The starting design was a 90-residue minibinder that laid two helices against the basic surface of small ribosomal subunit protein bS20 from Nitrospirota. All structures and effects here were computed, by comparing predicted interfaces, and none was measured.

Target sequence: MKRARQALKRNLHNKAIRSGVKTVIKKVETATASGNREDAGKSLIKAVKALNKAASKGVIPKNTASRNISRLTRKVNALQPRADLSQAGAA

Starting binder: NPLLYTLETMISELAEAIVNNPNATEEEIEEADDIADAGDDALDDAWDILDDGGDDLSDADRRRIQTKITVVRSLIRRLRRLRRRARRNQ

Modelled complex:
């Protein structure tokens, strides 16, 4: 049936979207783990876009996108530069 | 697949409930994220098997998917216990 072929095409498209989301999340985590604040911030912007797009396409649930955005944002925010951490807790 | 999507929703909903609870400790938030990440990984594995098999899932592939679902259900139980613990932090 034509519906089976369309379902397969949709599954491959959705798989590509999930794979892309996994990749952008990994890039944020890698940049964060290395302490590279600039890369982490740039990667976070890309991850937010990819997560929101995947949710709008129905590939992942909206709350899965929001959970991952919140989690990654918290990780990146923990990488504040020395000047921005003038709260002096680390000194 | 509606079951896998539902499990994704449940994992994220429970983890968000802990993370957004103002009484949750940092340790509880980190544990919630770790459990939810393990659930996401197990669900990603299940989605990969399903997407790779298409209409021709073997019995072995079906059992592998069911194993991942069982892992996710256990992680959901852990998140529910953690949520109850975080709610009692007053």
């Amino acid at each position: 049936m034509k519906r089976a072929r369309q379902a397969l095409k949709r599954n491959l498209h959705n798989k590509a979207i999930r794979s892309g989301v996994k990749t952008v999340i990994k890039k944020v985590e890698t940049a964060t783990a290395s302490g590279n604040r600039e890369d982490a911030g740039k990667s976070l912007i890309k991850a937010v876009k990819a997560l929101n797009k995947a949710a709008s396409k129905g590939v992942i649930p909206k709350n899965t996108a929001s959970r991952n955005i919140s989690r990654l944002t918290r990780k990146v925010n923990a990488l504040q530069p020395r000047a921005d951490l003038s709260q002096a807790g680390a000194a | 697949n509606p079951l896998l999507y539902t499990l994704e929703t449940m994992i994220s909903e429970l983890a968000e409930a802990i993370v957004n609870n103002p009484n949750a400790t940092e340790e509880e938030i980190e544990e919630a994220d770790d459990i939810a990440d393990a659930g996401d990984d197990a669900l990603d594995d299940a989605w990969d098997i399903l997407d790779d098999g298409g209409d021709d899932l073997s019995d072995a592939d079906r059992r592998r998917i069911q194993t991942k679902i069982t892992v996710v259900r256990s992680l959901i139980r852990r998140l529910r216990r953690l949520r109850r613990r975080a709610r009692r932090n007053q």

On the binder's first helix, Tyr5, Glu8 and Thr9 gathered around Pro61 in a target loop, while Ser12 and Glu16 met the target helix that follows it. On the binder's second helix, Asp33, Asp37 and Asp40 faced the target's cluster of Arg67, Arg71 and Arg74. Farther along, binder Trp47, Asp51 and Asp52 reached target Lys15 and Arg18. Each trial mutated the best binder so far, called the parent.

Trial 1 combined Y5F and W47Q. Tyr5 had rested against target Ile60 and Pro61, and Trp47 against target Arg18. The predicted verdict on this variant was strongly detrimental. The binder shifted, Phe5 kept only the proline contact, and binder Glu8 and Thr9 lost their backbone hydrogen bonds to the target. Gln47 still touched Arg18, but may have offered it too little nonpolar surface.

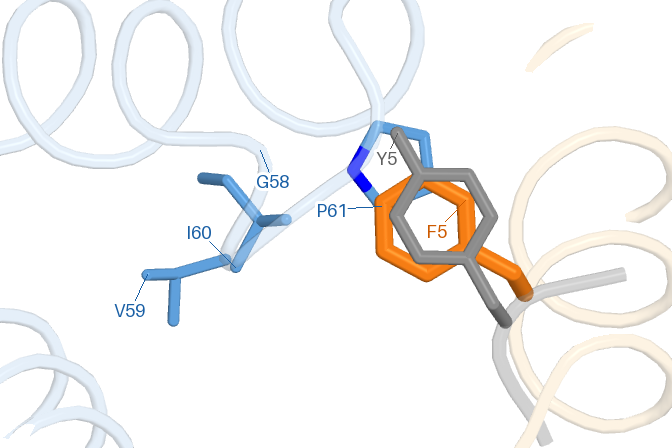
Y5F beside the target loop from Gly58 to Pro61, with the old side chain gray, the new one orange and target residues blue. Here and below, any dashes link polar atoms that lie close in one sampled model; only those that persist from model to model count as bonds in the text.

Trial 2 introduced I29D and A36E. Ile29 had grazed target Arg74, and Ala36 had sat against target Arg67. As a result of the pair, predicted affinity fell sharply, and the binder could not be placed with confidence. Acids might seem natural partners for these arginines, but a glutamate may not fit where a methyl group lay.

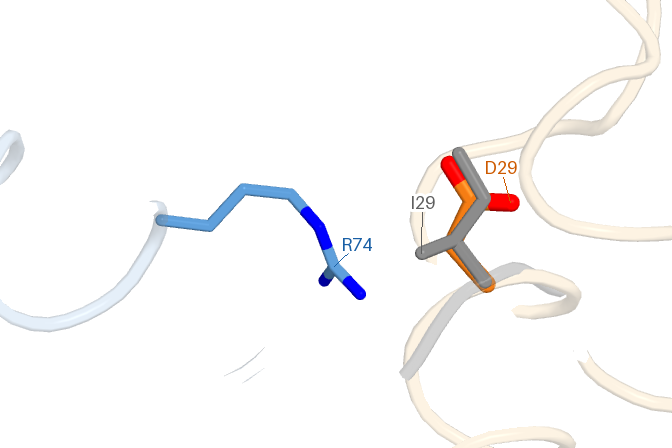
I29D near target Arg74, with the variant superposed on the parent's pose.

Trial 3 paired Y5F, at the target loop, with E16M. Glu16 had hydrogen-bonded to target Ser66 and the backbone of Arg67, and also leaned on that arginine. Relative to the parent, modelled binding improved, and both mutations were carried forward. Phe5 held target Ile60 and Pro61, while Met16 lay along target Arg67 and Ser70. A flexible nonpolar chain plausibly suits the arginine's aliphatic stem, though neither mutation was tested alone. In hindsight, W47Q became the likelier culprit in trial 1.

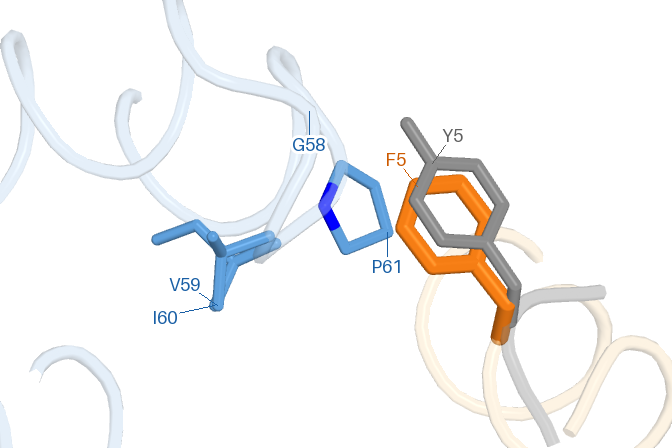
Y5F with target Gly58, Val59, Ile60 and Pro61.

Trial 4 made M16F and I29Q, replacing the methionine on target Arg67 and Ser70 and the isoleucine near target Arg74. The variant was computed to be very detrimental. Phe16 met target Ser66 and Arg67, and Gln29 found no lasting partner. Binder Ser12 came away from Arg67, and the backbone hydrogen bonds at binder positions 8 and 9 disappeared. A rigid ring may have disturbed the seating of the first helix.

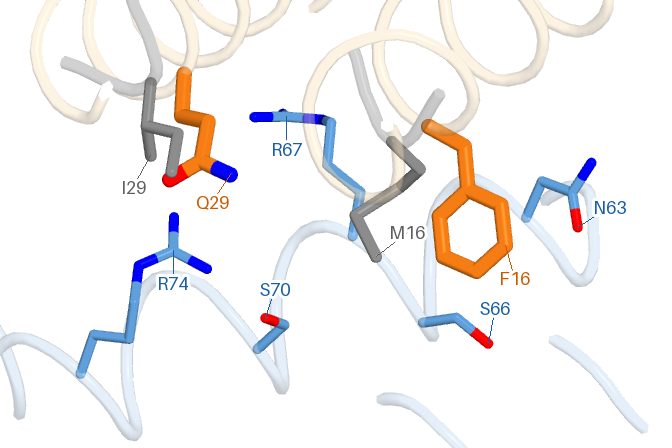
M16F and I29Q among target Asn63, Ser66, Arg67, Ser70 and Arg74.

Trial 5 tried F5V and I29L. Phe5 had covered target Ile60 and Pro61, whereas Ile29 only brushed target Arg74. With these mutations, expected affinity dropped steeply, and no reliable pose emerged. Valine may be too short to cover the loop, although the conservative change at position 29 cannot be cleared.

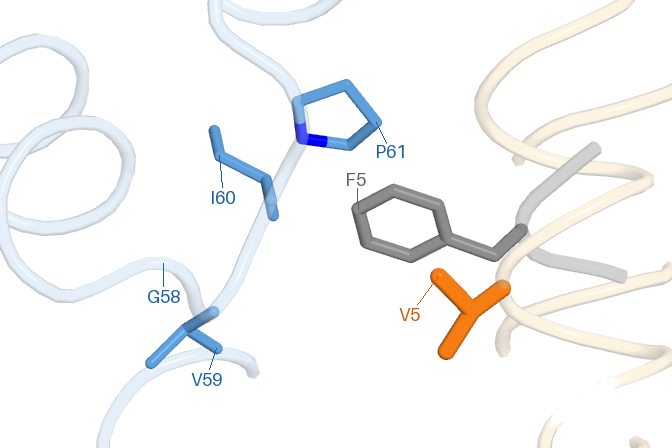
F5V next to target residues Gly58 through Pro61.

Trial 6 brought in T9G and V19Q. Thr9 had touched target Pro61 and shared a backbone hydrogen bond with target Asn63, and Val19 had just reached target Ser70 and Arg74. Compared with the parent, predicted binding deteriorated. Gln19 hydrogen-bonded to both of those neighbours, and Gly9 kept the backbone bond but lost the proline. Lost packing and glycine's poor helix propensity perhaps outweighed the new polar contacts.

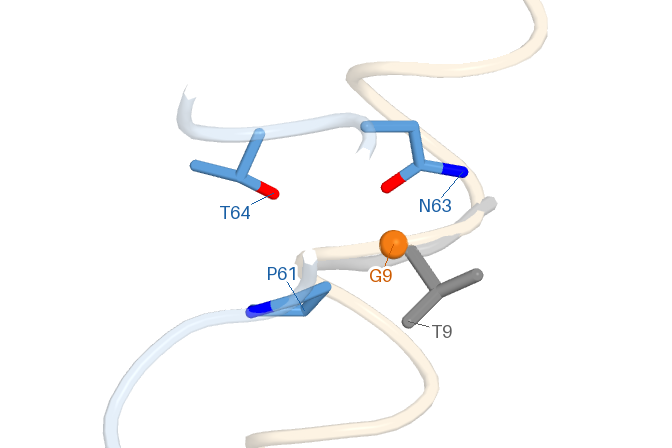
T9G beside target Pro61, Asn63 and Thr64.

Trial 7 combined S12T and D37Q. Ser12 had nestled among target Asn63, Thr64 and Arg67, hydrogen-bonding to Thr64, while Asp37 formed salt bridges with target Arg67 and Arg71. The computed verdict was heavily detrimental. Thr12 kept the serine's contacts and added a hydrogen bond to Arg67, but Gln37 held only Arg71, through packing and a hydrogen bond. Losing the charge is a likely cause, and the extra methyl at position 12 may also have crowded the site.

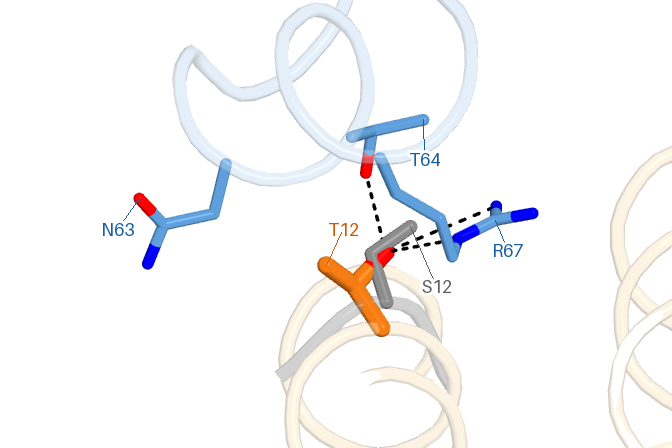
S12T among target Asn63, Thr64 and Arg67.

Trial 8 made E13A and A36G. Glu13 had lain at the edge of target Asn63, and Ala36 against target Arg67. After these mutations, predicted affinity held about level, and the parent was retained. Gly36 made a backbone hydrogen bond with Arg67, while binder Asp33 lost its bridge to that arginine. The backbone bonds at binder positions 8 and 9 went too, so their loss alone probably did not explain the earlier declines.

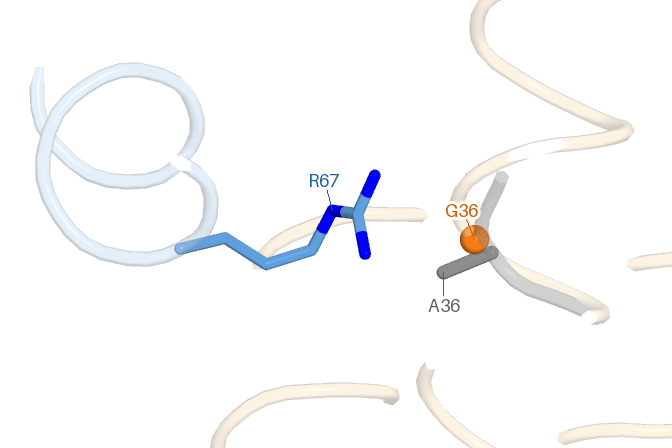
A36G beside target Arg67.

Trial 9 introduced D40F, D51G and D52A, at aspartates that had paired with target Arg67, Arg18 and Lys15, respectively. Against the parent, modelled binding deteriorated greatly. The binder took a different pose, with Phe40 on target Lys15, Ala16 and Ser19, and neither Gly51 nor Ala52 in stable contact. Together, the acids had probably helped to set the register of the second helix.

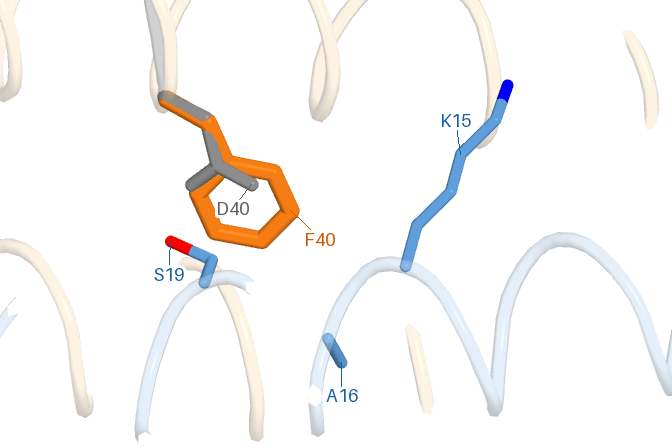
D40F with target Lys15, Ala16 and Ser19, the parent superposed on the variant's pose.

Trial 10 joined S12K, I29E and D33Y. Ser12 had hydrogen-bonded to target Thr64, Ile29 had skimmed target Arg74, and Asp33 had bridged target Arg67 and Arg74. The prediction judged this variant severely detrimental and gave it no dependable placement. A lysine in the serine's close quarters beside Arg67 could explain that, as could the lost salt bridges.

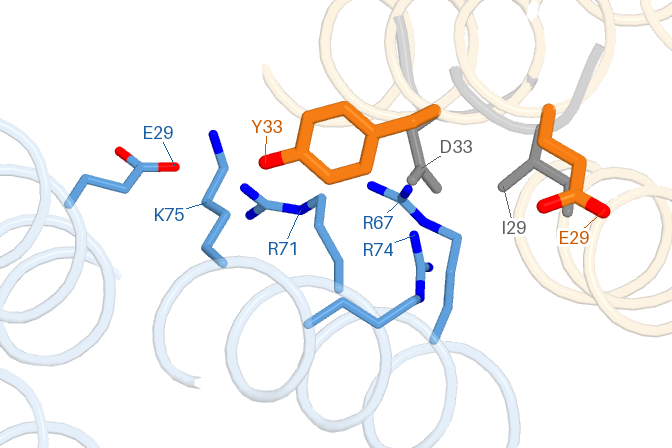
D33Y and I29E overlaid on the parent's pose, near target Arg67, Arg71, Arg74 and Lys75.

Trial 11 tested T9F and D40Q, changing the threonine by target Pro61 and Asn63 and an aspartate paired with target Arg67. As a result, computed affinity decreased greatly, and the binder's position became uncertain. Bulk against the loop and lost charge at the arginine were both plausible causes.

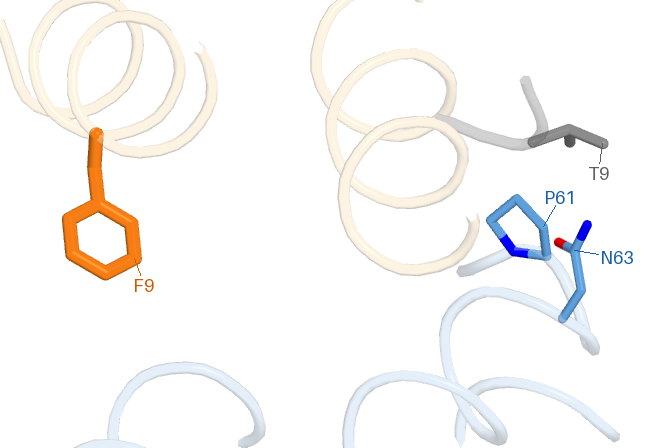
T9F overlaid on the parent's pose, beside target Pro61 and Asn63.

Trial 12 made F5I, M16L and A36M. Phe5 had lain on the target loop, and Met16 and Ala36 both on target Arg67. Relative to the parent, predicted binding was far poorer. The binder settled differently, with Ile5 just reaching target Lys26, Leu16 on target Leu12, and Met36 on target Asn11, Leu12 and Lys15. All three positions remained nonpolar, which suggests that the original site also depended on shape.

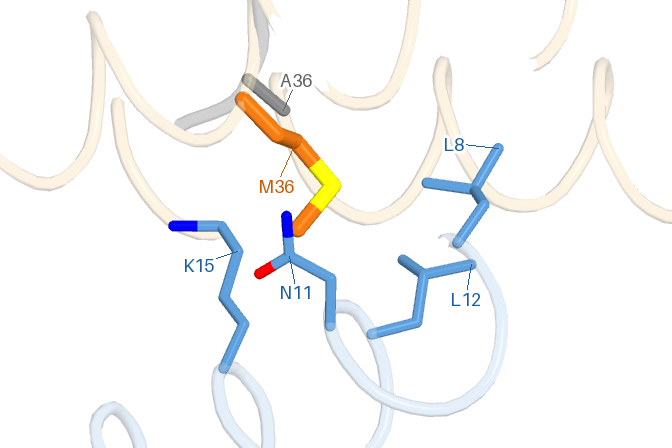
A36M with target Leu8, Asn11, Leu12 and Lys15, the parent superposed on the variant's pose.

Trial 13 combined T9D and W47M. Thr9 had contacted target Pro61 and Asn63, and Trp47 had leaned on target Arg18. The predicted verdict was beneficial, and this variant became the parent. Asp9 kept the proline contact while packing against Asn63 and hydrogen-bonding to it. Met47 stayed on Arg18, which gained salt bridges from binder Asp44 and Asp48. The slimmer methionine may have let the arginine reach those acids, though the credit cannot be divided between the mutations.

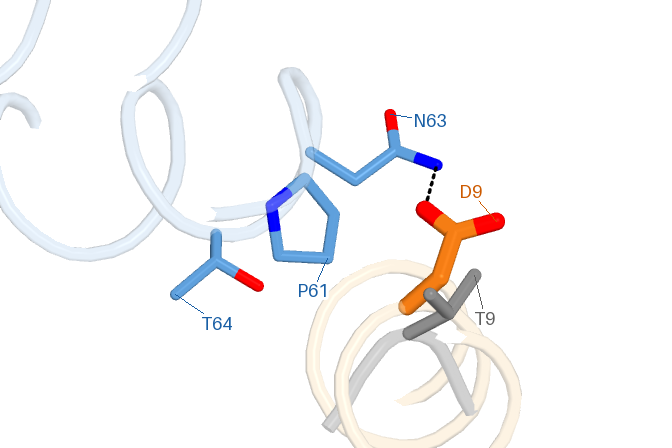
T9D with target Pro61, Asn63 and Thr64.

Trial 14 introduced D33S and L50V. Asp33 had engaged target Arg67, Arg71 and Arg74, while Leu50 had no persistent target contact. With this pair, expected affinity fell a long way, and no pose could be trusted. Removing an acid from the arginine cluster is the obvious suspect, but valine could also have weakened the binder's helix.

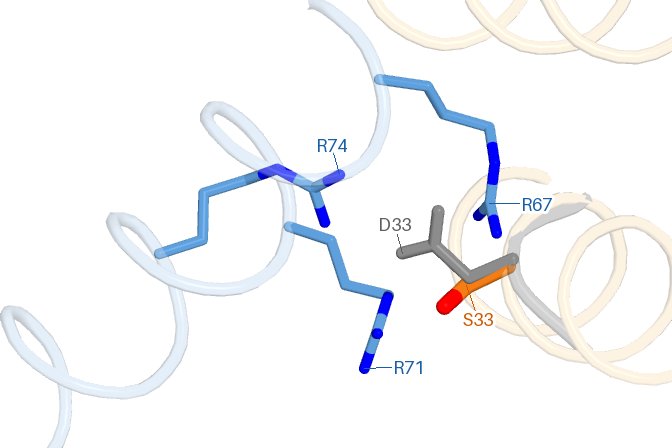
D33S overlaid on the parent's pose, facing target Arg67, Arg71 and Arg74.

Trial 15 tried F5H and D51H. In this parent, Phe5 touched target Gly58, Ile60 and Pro61, and Asp51 touched target Asn11 and paired with target Arg18. Modelled binding deteriorated badly by comparison, leaving no well-defined arrangement. Histidine probably supplied neither the nonpolar face of the one nor the negative charge of the other.

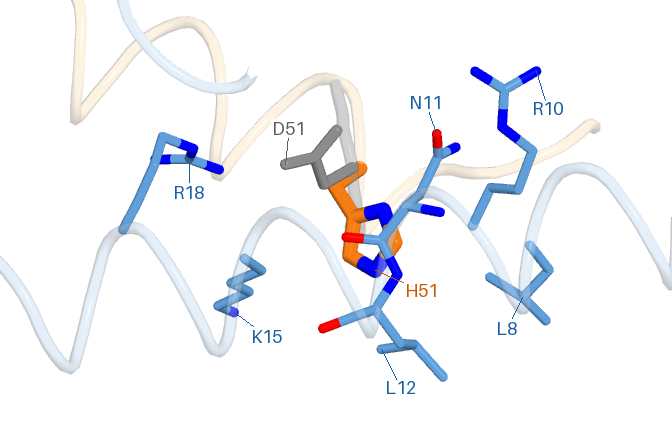
D51H overlaid on the parent's pose, near target residues including Asn11, Lys15 and Arg18.

Trial 16 made M16E and M47Q. Met16 had lain on target Arg67 and Ser70, and Met47 on target Arg18. The variant was predicted to be strongly detrimental and could not be confidently positioned. Together with trials 1 and 3, this suggested that both positions favor nonpolar contact with their arginines over polar chains of similar length.

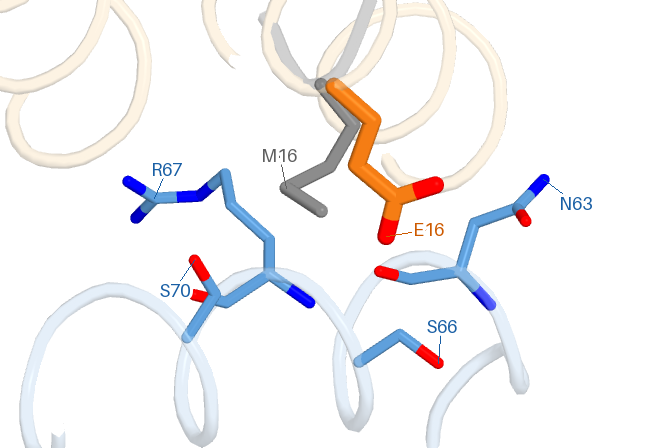
M16E overlaid on the parent's pose, with target Asn63, Ser66, Arg67 and Ser70.

Trial 17 combined E8H, E13M and D44N. Glu8 had rested on target Pro61 and Thr64, Glu13 had grazed target Asn63, and Asp44 had bridged target Arg18 and Lys22. As a result of these mutations, predicted affinity increased, and all three were kept. His8 and Met13 retained their predecessors' contacts, while Asn44 only brushed its former partners. Binder Asp40 gained a hydrogen bond to target Asn68, and binder Met47 a backbone hydrogen bond with Arg18. A subtle reseating is possible, but the contacts at the mutated positions do not explain the gain.

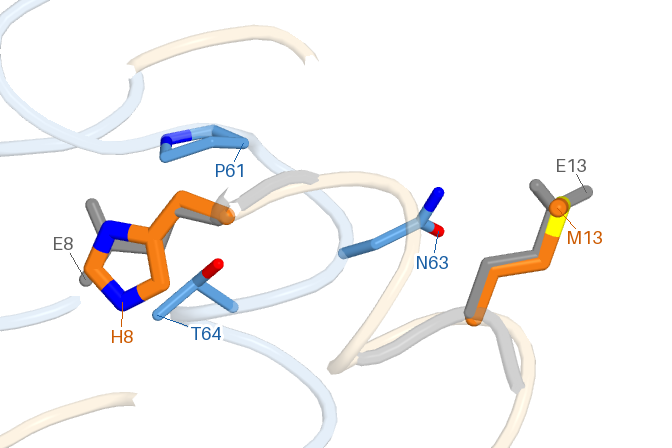
E8H and E13M beside target Pro61, Asn63 and Thr64.

That variant was the best overall and was predicted to bind far better than the start. It carried Y5F, E8H, T9D, E13M, E16M, D44N and W47M.

Final binder: NPLLFTLHDMISMLAMAIVNNPNATEEEIEEADDIADAGDDALNDAMDILDDGGDDLSDADRRRIQTKITVVRSLIRRLRRLRRRARRNQ

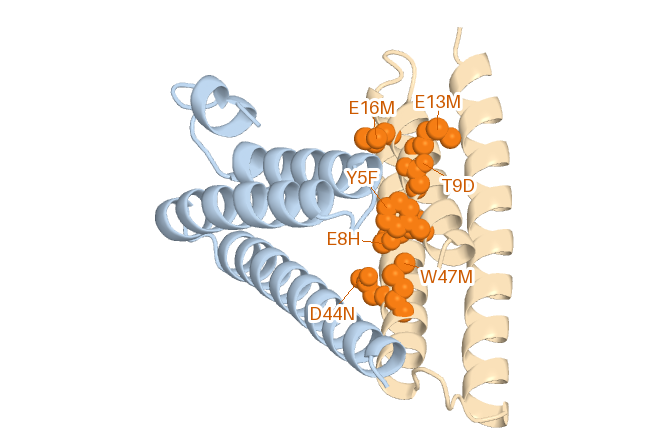
The whole final complex, with the target pale blue, the binder pale orange and side chains that differ from the start as orange spheres.

For this target, the predictions favor close packing around the Pro61 loop, with acids and nonpolar chains sharing the arginines. On the binder's first helix, that means phenylalanine at 5 over the loop, histidine or possibly glutamate at 8, a short polar residue such as aspartate at 9 for target Asn63, a small serine at 12 for target Thr64, and a flexible methionine at 16 along target Arg67. On the second, they favor aspartates at 33, 37 and 40 for the arginine cluster, a small residue at 36, and methionine at 47 with aspartates at 48, 51 and 52 for target Arg18 and Lys15. The acids at binder positions 13 and 44 appeared dispensable.

Because mutations always came in groups, the cautions for single positions are inferences. The predictions argue against neutralizing the aspartates at the arginine cluster, adding bulk at 9, 12 or 36, putting glycine at 9 or a ring at 16, trading the ring at 5 for an aliphatic chain or histidine, and placing glutamine at 47.